# Substitutions in a minibinder against a metal-sulfur cluster assembly factor

Our target is a metal-sulfur cluster assembly factor from Niveibacterium.

Target sequence: MTSPTPPDSAAILDALSEVADPELGVGIVPLGLIYEARAEGATLHITLTLTSPTCPLGDVLIADVEDALTAHFPDYMSEVTLTFDPPWTPERMSPAARAAMS

Starting minibinder, 87 residues: SIRAAMERYLRELEELKKEVAGMSREEQVRRYREKFLRNIDILRRMGIGDPEIIEWALRKLNDPEFLKNLPQTMEKILKYQFKKGLQ

Predicted starting complex, target first:
């Protein structure tokens, strides 16, 4: 059953909880790599960052996010954007992310 | 061909997963690392994939922190590099 109502940001973030940063292997949600997640019409808008602007893996991450969104919300299109403004800082990490990296 | 190289990579990786299932973690990592290094060399010789990502991958195959998460991260990255060659 596809969702008859648009997902809220929490539902989108739950779907993205399975996606890991390709460099660190730690979940992108607890790393604080998602700057925005919302539905607008039939499109899901996701804004992502990486822990380092010199990391070349942006396209890999975008593909993983798109795969997760398609699996959980097959009736929605997605627009996934990578940005480094503002730059990511370690203060965005959750306690779960800090534990996973230790 | 590029498709043939990708299909062989994926097939051999699935067979490797079965072969290493009973081995120690250290041996599993060694076997996976050897497989990934060979396919990075194939990508370089065929001139496919993003050179920046390939150099990153080489550095990571010598990084102890990254090796803790082998093979899942690297197998996906190399698959995407072969796929870029098909476009």

Every structure and every verdict on binding here comes from computation, not from experiment.

## Tyr80Phe and Lys84Leu

We begin in the binder's fifth helix with Tyr80Phe and Lys84Leu, and this mutant underperforms the starting design in silico. The substitutions remove a hydroxyl and a positive charge. Neither design settles into a reliable position on the target, so we have no contacts to explain the difference. The starting design is our current lead.

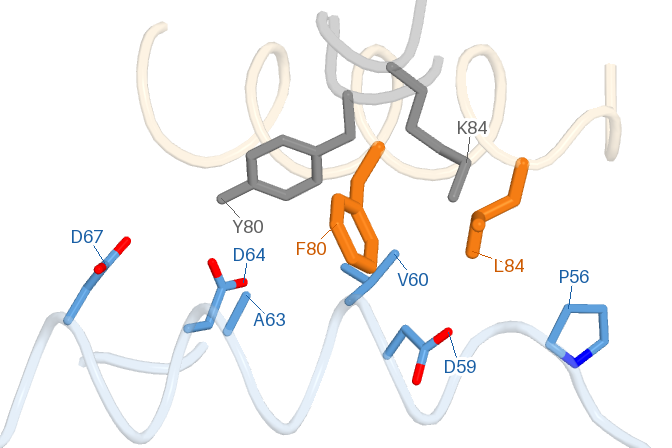
Tyr80Phe and Lys84Leu near target Pro56, Asp59, Val60, Ala63, Asp64 and Asp67, with old side chains in gray, new ones in orange and target residues in blue. Dashes in these pictures mark polar contacts in a single prediction; only those that persist from model to model count as bonds in the text.

## Tyr80Lys

Tyr80Lys, on its own, ranks lower than the current lead. A flexible, charged chain replaces the aromatic ring, but the binder's placement is uncertain before and after, so the structures offer no reason.

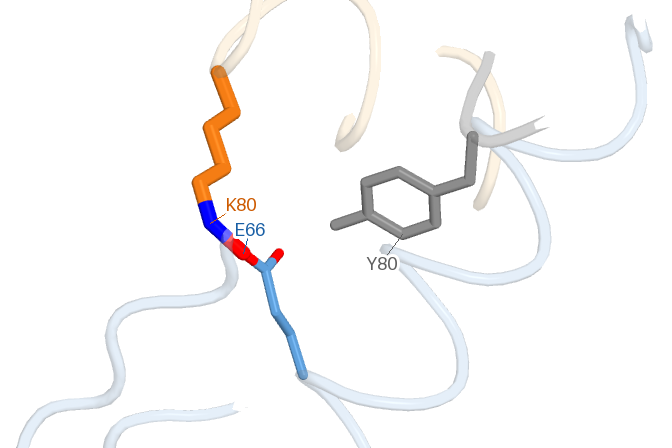
Tyr80Lys near target Glu66, with the old binder superimposed on the new pose.

## Lys35Leu

With Lys35Leu, in the binder's second helix, predicted affinity is higher, and this mutant becomes the current lead. We now have a credible model of the complex, although Leu35 makes no consistent contact with the target. Leucine is hydrophobic and suits helices, so it may help indirectly by steadying the binder's fold.

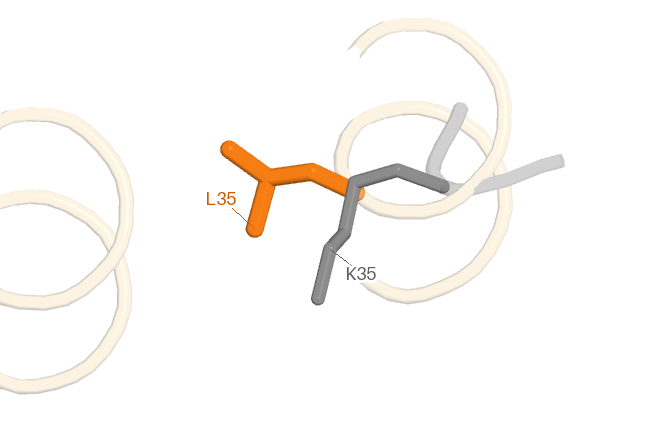
Lys35Leu, with no target residue close enough to be drawn.

## Ile53Lys and Leu70Met

The mutant with Ile53Lys and Leu70Met ranks far lower. In the current lead, Ile53 in the third helix rests against Pro56 and Leu57 of a target loop, while the binder's loop residue Leu70 has no stable partner. The mutant can no longer be placed reliably. Putting a charge against that nonpolar patch is the likelier cause, though the two substitutions are not separated.

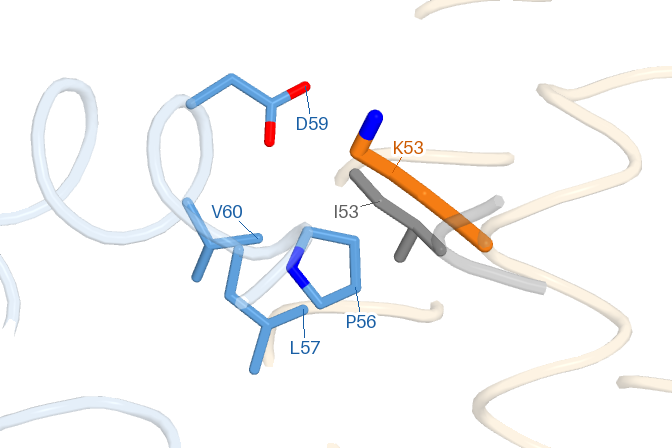
Ile53Lys near target Pro56, Leu57, Asp59 and Val60.

## Tyr80Arg

Tyr80Arg underperforms in silico by a wide margin. The binder's Tyr80 lies against Asp59 and Val60 on a target helix and forms a hydrogen bond to Asp59. With arginine, the binding mode becomes uncertain. You might expect a positive charge to suit an aspartate, but the ring's broad packing surface seems to matter more.

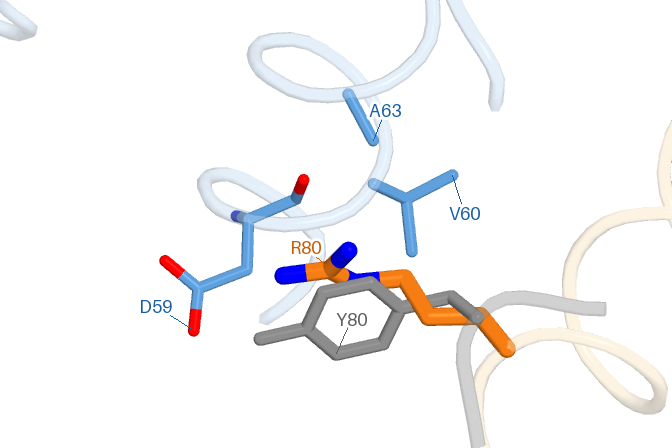
Tyr80Arg near target Asp59, Val60 and Ala63.

## Met6Lys and Leu10Lys

Now take Met6Lys and Leu10Lys, in the binder's first helix. Predicted affinity is much higher, and the current lead takes on both, alongside Leu35. Neither position engages the target consistently before or after, so direct contacts do not explain the gain. The lysines might favor a better arrangement of the helices, or complement an acidic target from a distance, and we cannot credit either one alone.

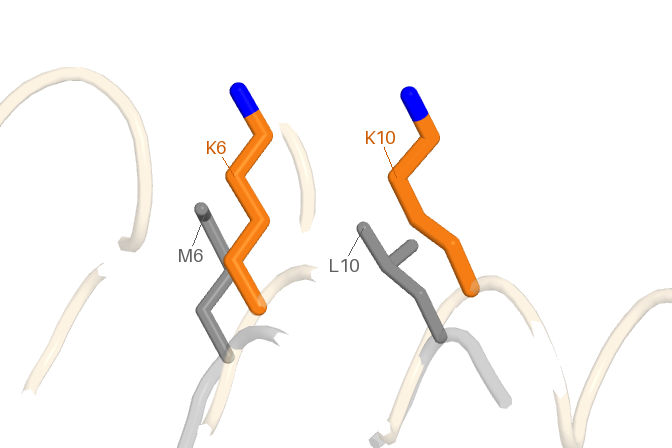
Met6Lys and Leu10Lys, with no target residue near enough to show.

## Glu52Ala

Glu52Ala, in the binder's third helix, ranks lower than the current lead. Glutamate leans on the target's Pro56, whereas alanine only grazes it. Losing that packing may cost something in this background, since the carbon portion of even a charged side chain can cover a proline ring.

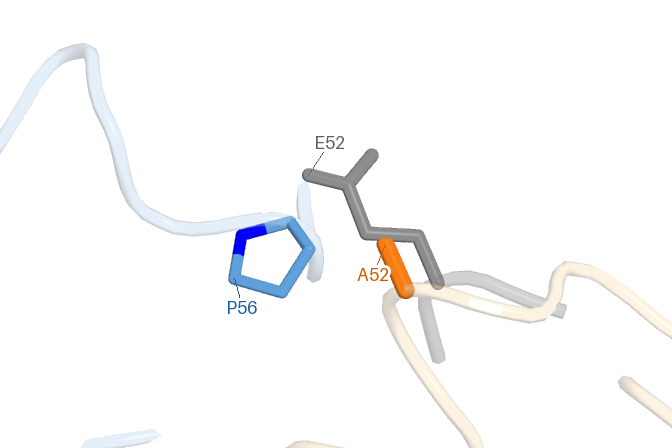
Glu52Ala beside target Pro56.

## Glu52Ile and Lys76Phe

When we combine Glu52Ile with Lys76Phe, predicted affinity is far lower. In the current lead, Glu52 meets the target's Pro56, and Lys76, in the fifth helix, lies against the target's Asp64 and forms a salt bridge with it. The mutant has no dependable placement. Phenylalanine cannot pair with a carboxylate, which is a plausible cause, although Ile52 may contribute.

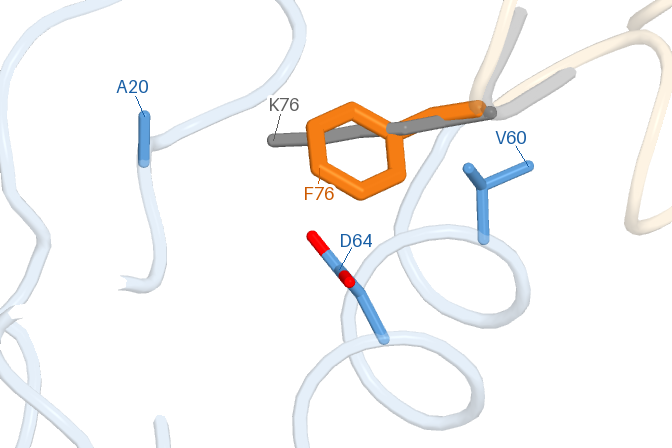
Lys76Phe near target Ala20, Val60 and Asp64, with the mutant superimposed on the earlier design's pose.

## Glu52Asp, Phe66Val and Tyr80His

Together, Glu52Asp, Phe66Val and Tyr80His underperform the current lead in silico. All three side chains get smaller. Asp52 hardly reaches the target's Pro56, and Val66, in the fourth helix, loses phenylalanine's marginal contact with the target's Glu23. His80 keeps target Asp59 and Val60 but misses Ala63, which tyrosine covers in this lead. The binder's Leu70 also leaves the target's Leu24, so the cost may be spread over several small losses.

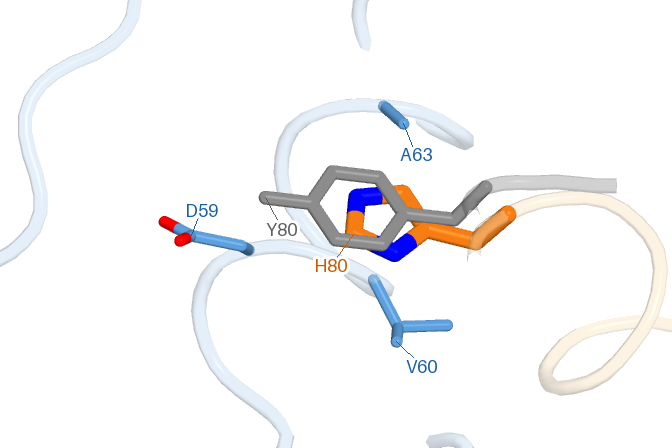
Tyr80His near target Asp59, Val60 and Ala63.

## Lys76Arg and Tyr80Trp

Lys76Arg with Tyr80Trp ranks far below the current lead. These look conservative, since one keeps the charge and the other keeps an aromatic ring. Yet the model loses its well-defined arrangement, in which Lys76 pairs with target Asp64 and Tyr80 covers target Asp59, Val60 and Ala63. Both replacements are bulkier and sit one helical turn apart, so crowding is a reasonable guess.

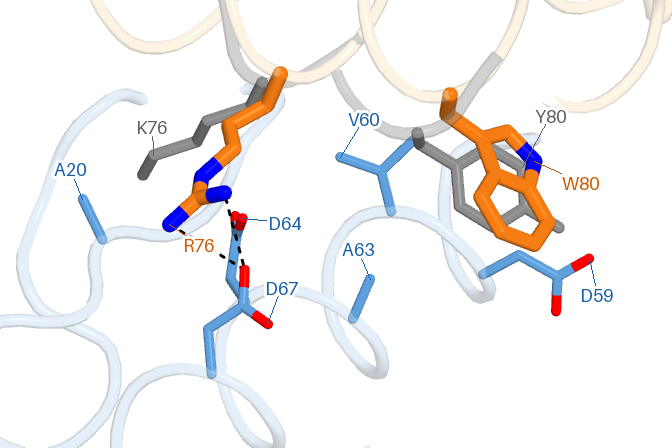
Lys76Arg and Tyr80Trp near target Ala20, Asp59, Val60, Ala63, Asp64 and Asp67.

## Glu52Leu, Ile53Met and Thr73Glu

For Glu52Leu, Ile53Met and Thr73Glu, predicted affinity is much lower. The binder's Glu52 and Ile53 normally share the target's Pro56, with Ile53 also reaching Leu57. Thr73, in the fifth helix, sits against the target's Pro22 and hydrogen-bonds to its backbone. The mutant's position is unresolved. Glutamate cannot ordinarily donate that hydrogen bond and brings negative charge to an acidic surface, but any of the three could be responsible.

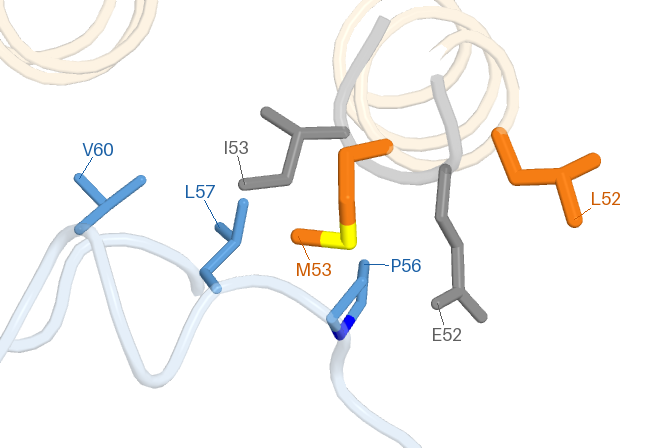
Glu52Leu and Ile53Met near target Pro56, Leu57 and Val60, with the mutant overlaid on the earlier design's pose.

## Lys76Asn

Lys76Asn alone underperforms heavily in silico. The lysine's packing and salt bridge with the target's Asp64 give way to faint contact with target Val60 and Asp64. Because nothing else is substituted, we can assign the loss to this position. Asparagine is polar, but it is short and neutral, which suggests that this site needs both reach and positive charge.

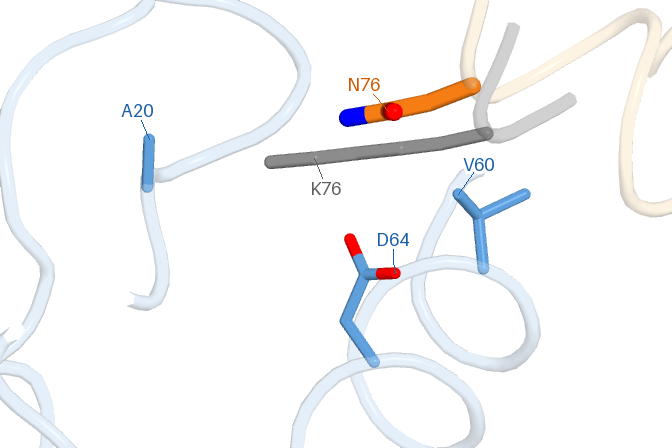
Lys76Asn near target Ala20, Val60 and Asp64.

## Phe66Met and Ile77Met

Two methionines, Phe66Met and Ile77Met, give a mutant that ranks far lower. In the current lead, Phe66 just brushes the target's Glu23, while Ile77, in the fifth helix, fits against target Leu57 and Val60. The mutant finds no convincing binding mode. Methionine preserves hydrophobicity but may lack the shape that isoleucine supplies. Phe66 could also be supporting the binder's own fold.

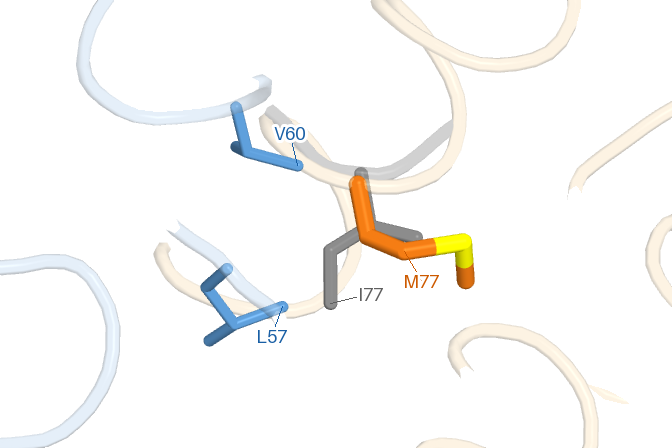
Ile77Met near target Leu57 and Val60.

## Trp56Phe, Lys68Phe and Leu70Asn

With Trp56Phe, Lys68Phe and Leu70Asn, predicted affinity is lower. The binder's Phe56, in the third helix, keeps tryptophan's partners on the target: Glu23, Pro56 and Leu57. Position 68, in the fourth helix, has no lasting target contact in either form. Asn70 trades leucine's packing on target Leu24 for a hydrogen bond to the backbone of target Gly25, and the binder's Ile53 gains contact with target Val60. The new contacts apparently do not compensate, perhaps because the smaller ring and the asparagine bury less nonpolar surface.

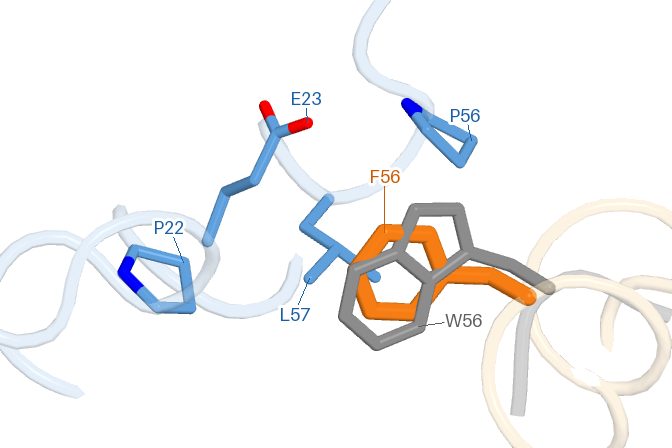
Trp56Phe near target Pro22, Glu23, Pro56 and Leu57.

## Phe66Ile and Lys79Arg

Phe66Ile plus Lys79Arg ranks much lower than the current lead. Lys79, in the fifth helix, pairs with the target's Asp67, and arginine bridges to both Asp64 and Asp67. The binder's Asn69 also gains a hydrogen bond to the backbone of target Leu24 and contact with Gly25.

However, Ile66 loses the light touch on target Glu23, binder Leu70 leaves target Leu24, and binder Ile77 leaves target Leu57. The lost hydrophobic packing may outweigh the added polar contacts, though we cannot say which substitution drives the shift.

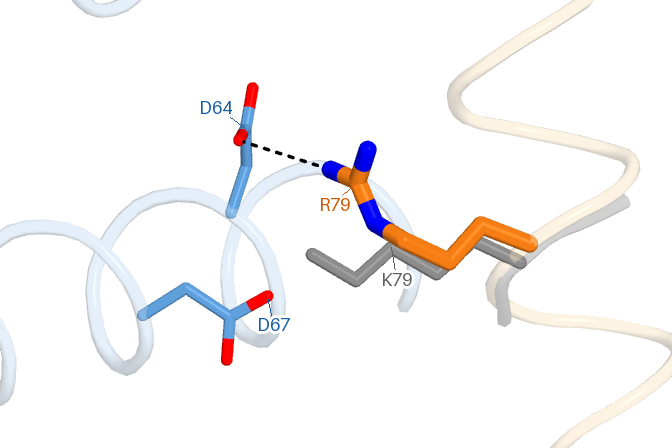
Lys79Arg near target Asp64 and Asp67.

## Glu52Trp and Ile77Tyr

The pair Glu52Trp and Ile77Tyr underperforms sharply in silico. Large rings replace the side chains that meet the target's Pro56, from binder position 52, and its Leu57 and Val60, from position 77. No trustworthy placement remains. The space around this nonpolar patch may be too tight for one or both rings.

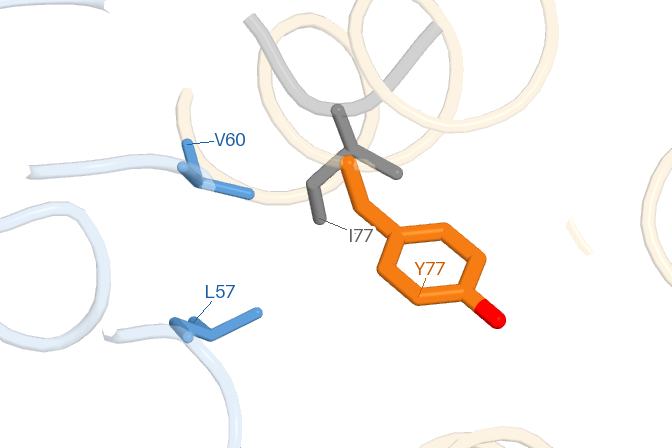
Ile77Tyr near target Leu57 and Val60.

## Arg44Lys, Glu52Ala and Gln81Met

The mutant with Arg44Lys, Glu52Ala and Gln81Met outperforms the current lead in silico, and we carry all three forward. Position 44, in the second helix, and position 81, in the fifth, have no persistent target contact before or after. Ala52 again keeps only a slight touch on the target's Pro56.

The contacts at these positions do not explain the gain. Recall that Glu52Ala alone ranks lower, so one or both of its companions presumably offset that cost or change its effect.

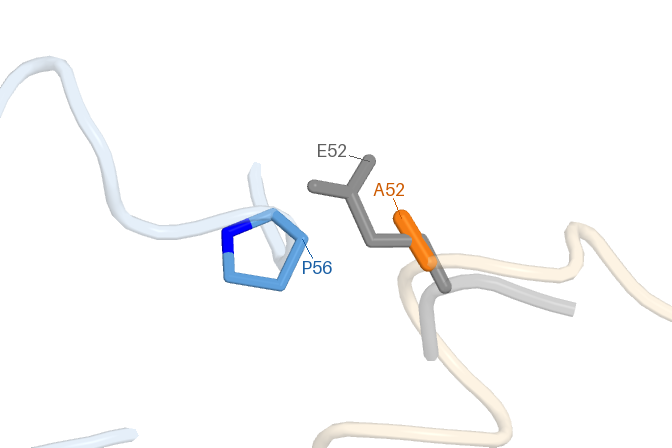
Glu52Ala next to target Pro56.

## Thr73Ile and Lys76Glu

Predicted affinity is far lower with Thr73Ile and Lys76Glu. Isoleucine lacks threonine's hydroxyl, so the hydrogen bond to the backbone of target Pro22 disappears, leaving only glancing contact with Pro22 and Glu23. In the current lead, Lys76 both pairs with target Asp64 and hydrogen-bonds to the backbone of target Ala20. Glu76 instead puts a negative charge beside Asp64, and the binder's Ile77 loses target Val60. Repulsion is a likely contributor, consistent with the other replacements of Lys76.

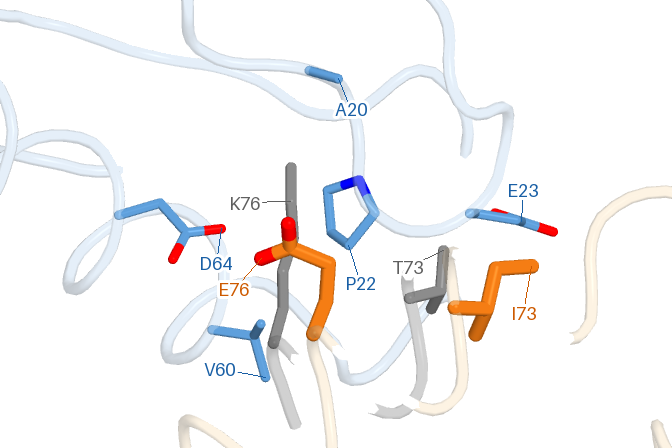
Lys76Glu and Thr73Ile near target Ala20, Pro22, Glu23, Val60 and Asp64.

## Ile53Leu, Leu70Glu and Tyr80Ala

Ile53Leu, Leu70Glu and Tyr80Ala together rank far lower. Leu53 scarcely reaches target Pro56 and Leu57, Glu70 gives up target Leu24, and Ala80 retains target Val60 but not Asp59 or Ala63. The binder's Trp56 also loses target Glu23, and its Thr73 loses both packing and hydrogen bond at target Pro22. New salt bridges join binder Lys83 to target Glu66 and binder Lys84 to target Asp59, but they seem a poor exchange for so much packing.

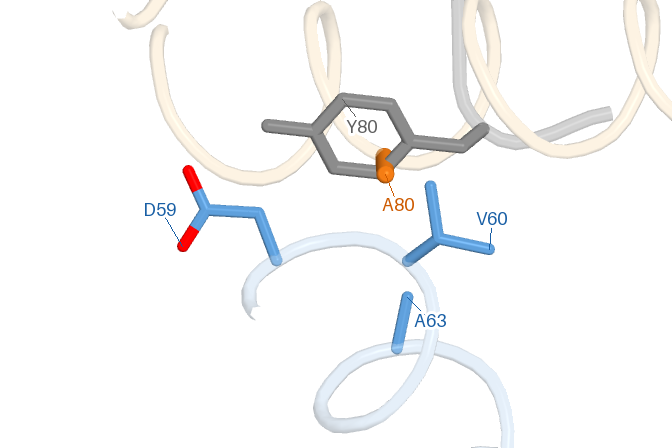
Tyr80Ala near target Asp59, Val60 and Ala63.

## What this target wants from a binder

The best design overall carries Met6Lys, Leu10Lys, Lys35Leu, Arg44Lys, Glu52Ala and Gln81Met. It ranks far higher than the starting design, and its interface is predicted with confidence.

Final sequence: SIRAAKERYKRELEELKKEVAGMSREEQVRRYRELFLRNIDILKRMGIGDPAIIEWALRKLNDPEFLKNLPQTMEKILKYMFKKGLQ

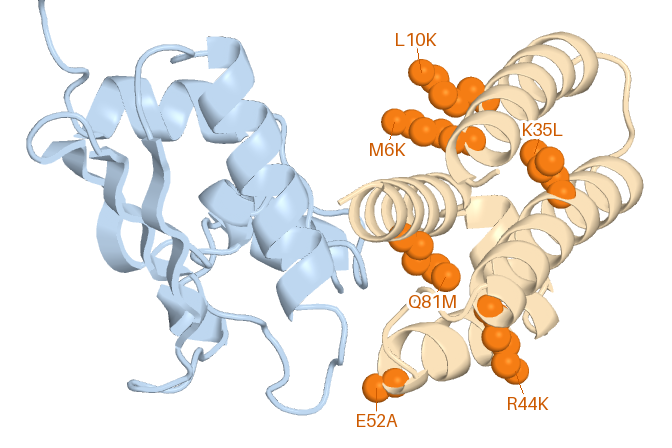
The final complex, with the target in pale blue, the binder in pale orange and side chains that differ from the start as orange spheres.

The predictions favor a closely fitted hydrophobic center. The binder's Ile53 and Trp56 cover target Pro56 and Leu57, with Trp56 also reaching Glu23. Binder Ile77 meets target Leu57 and Val60, and binder Leu70 meets target Leu24. Binder Thr73 supplies a small hydrogen-bond donor at target Pro22. Most evidence for these positions comes from combined substitutions, so their individual weights are uncertain.

Single substitutions speak most clearly for the binder's Tyr80, a ring spanning target Asp59, Val60 and Ala63, and for its Lys76, a long positive side chain reaching target Asp64 and the Ala20 backbone. The binder's Lys79 and Lys83 extend that charge complementarity to target Asp67.

The predictions argue against placing charges on the nonpolar patch, setting acidic residues beside the target's aspartates, resizing well-fitted side chains, or trading packing for extra salt bridges. They favor preserving these interface residues and exploring the rest of the binder, since every gain here involves positions with little or no direct contact with the target.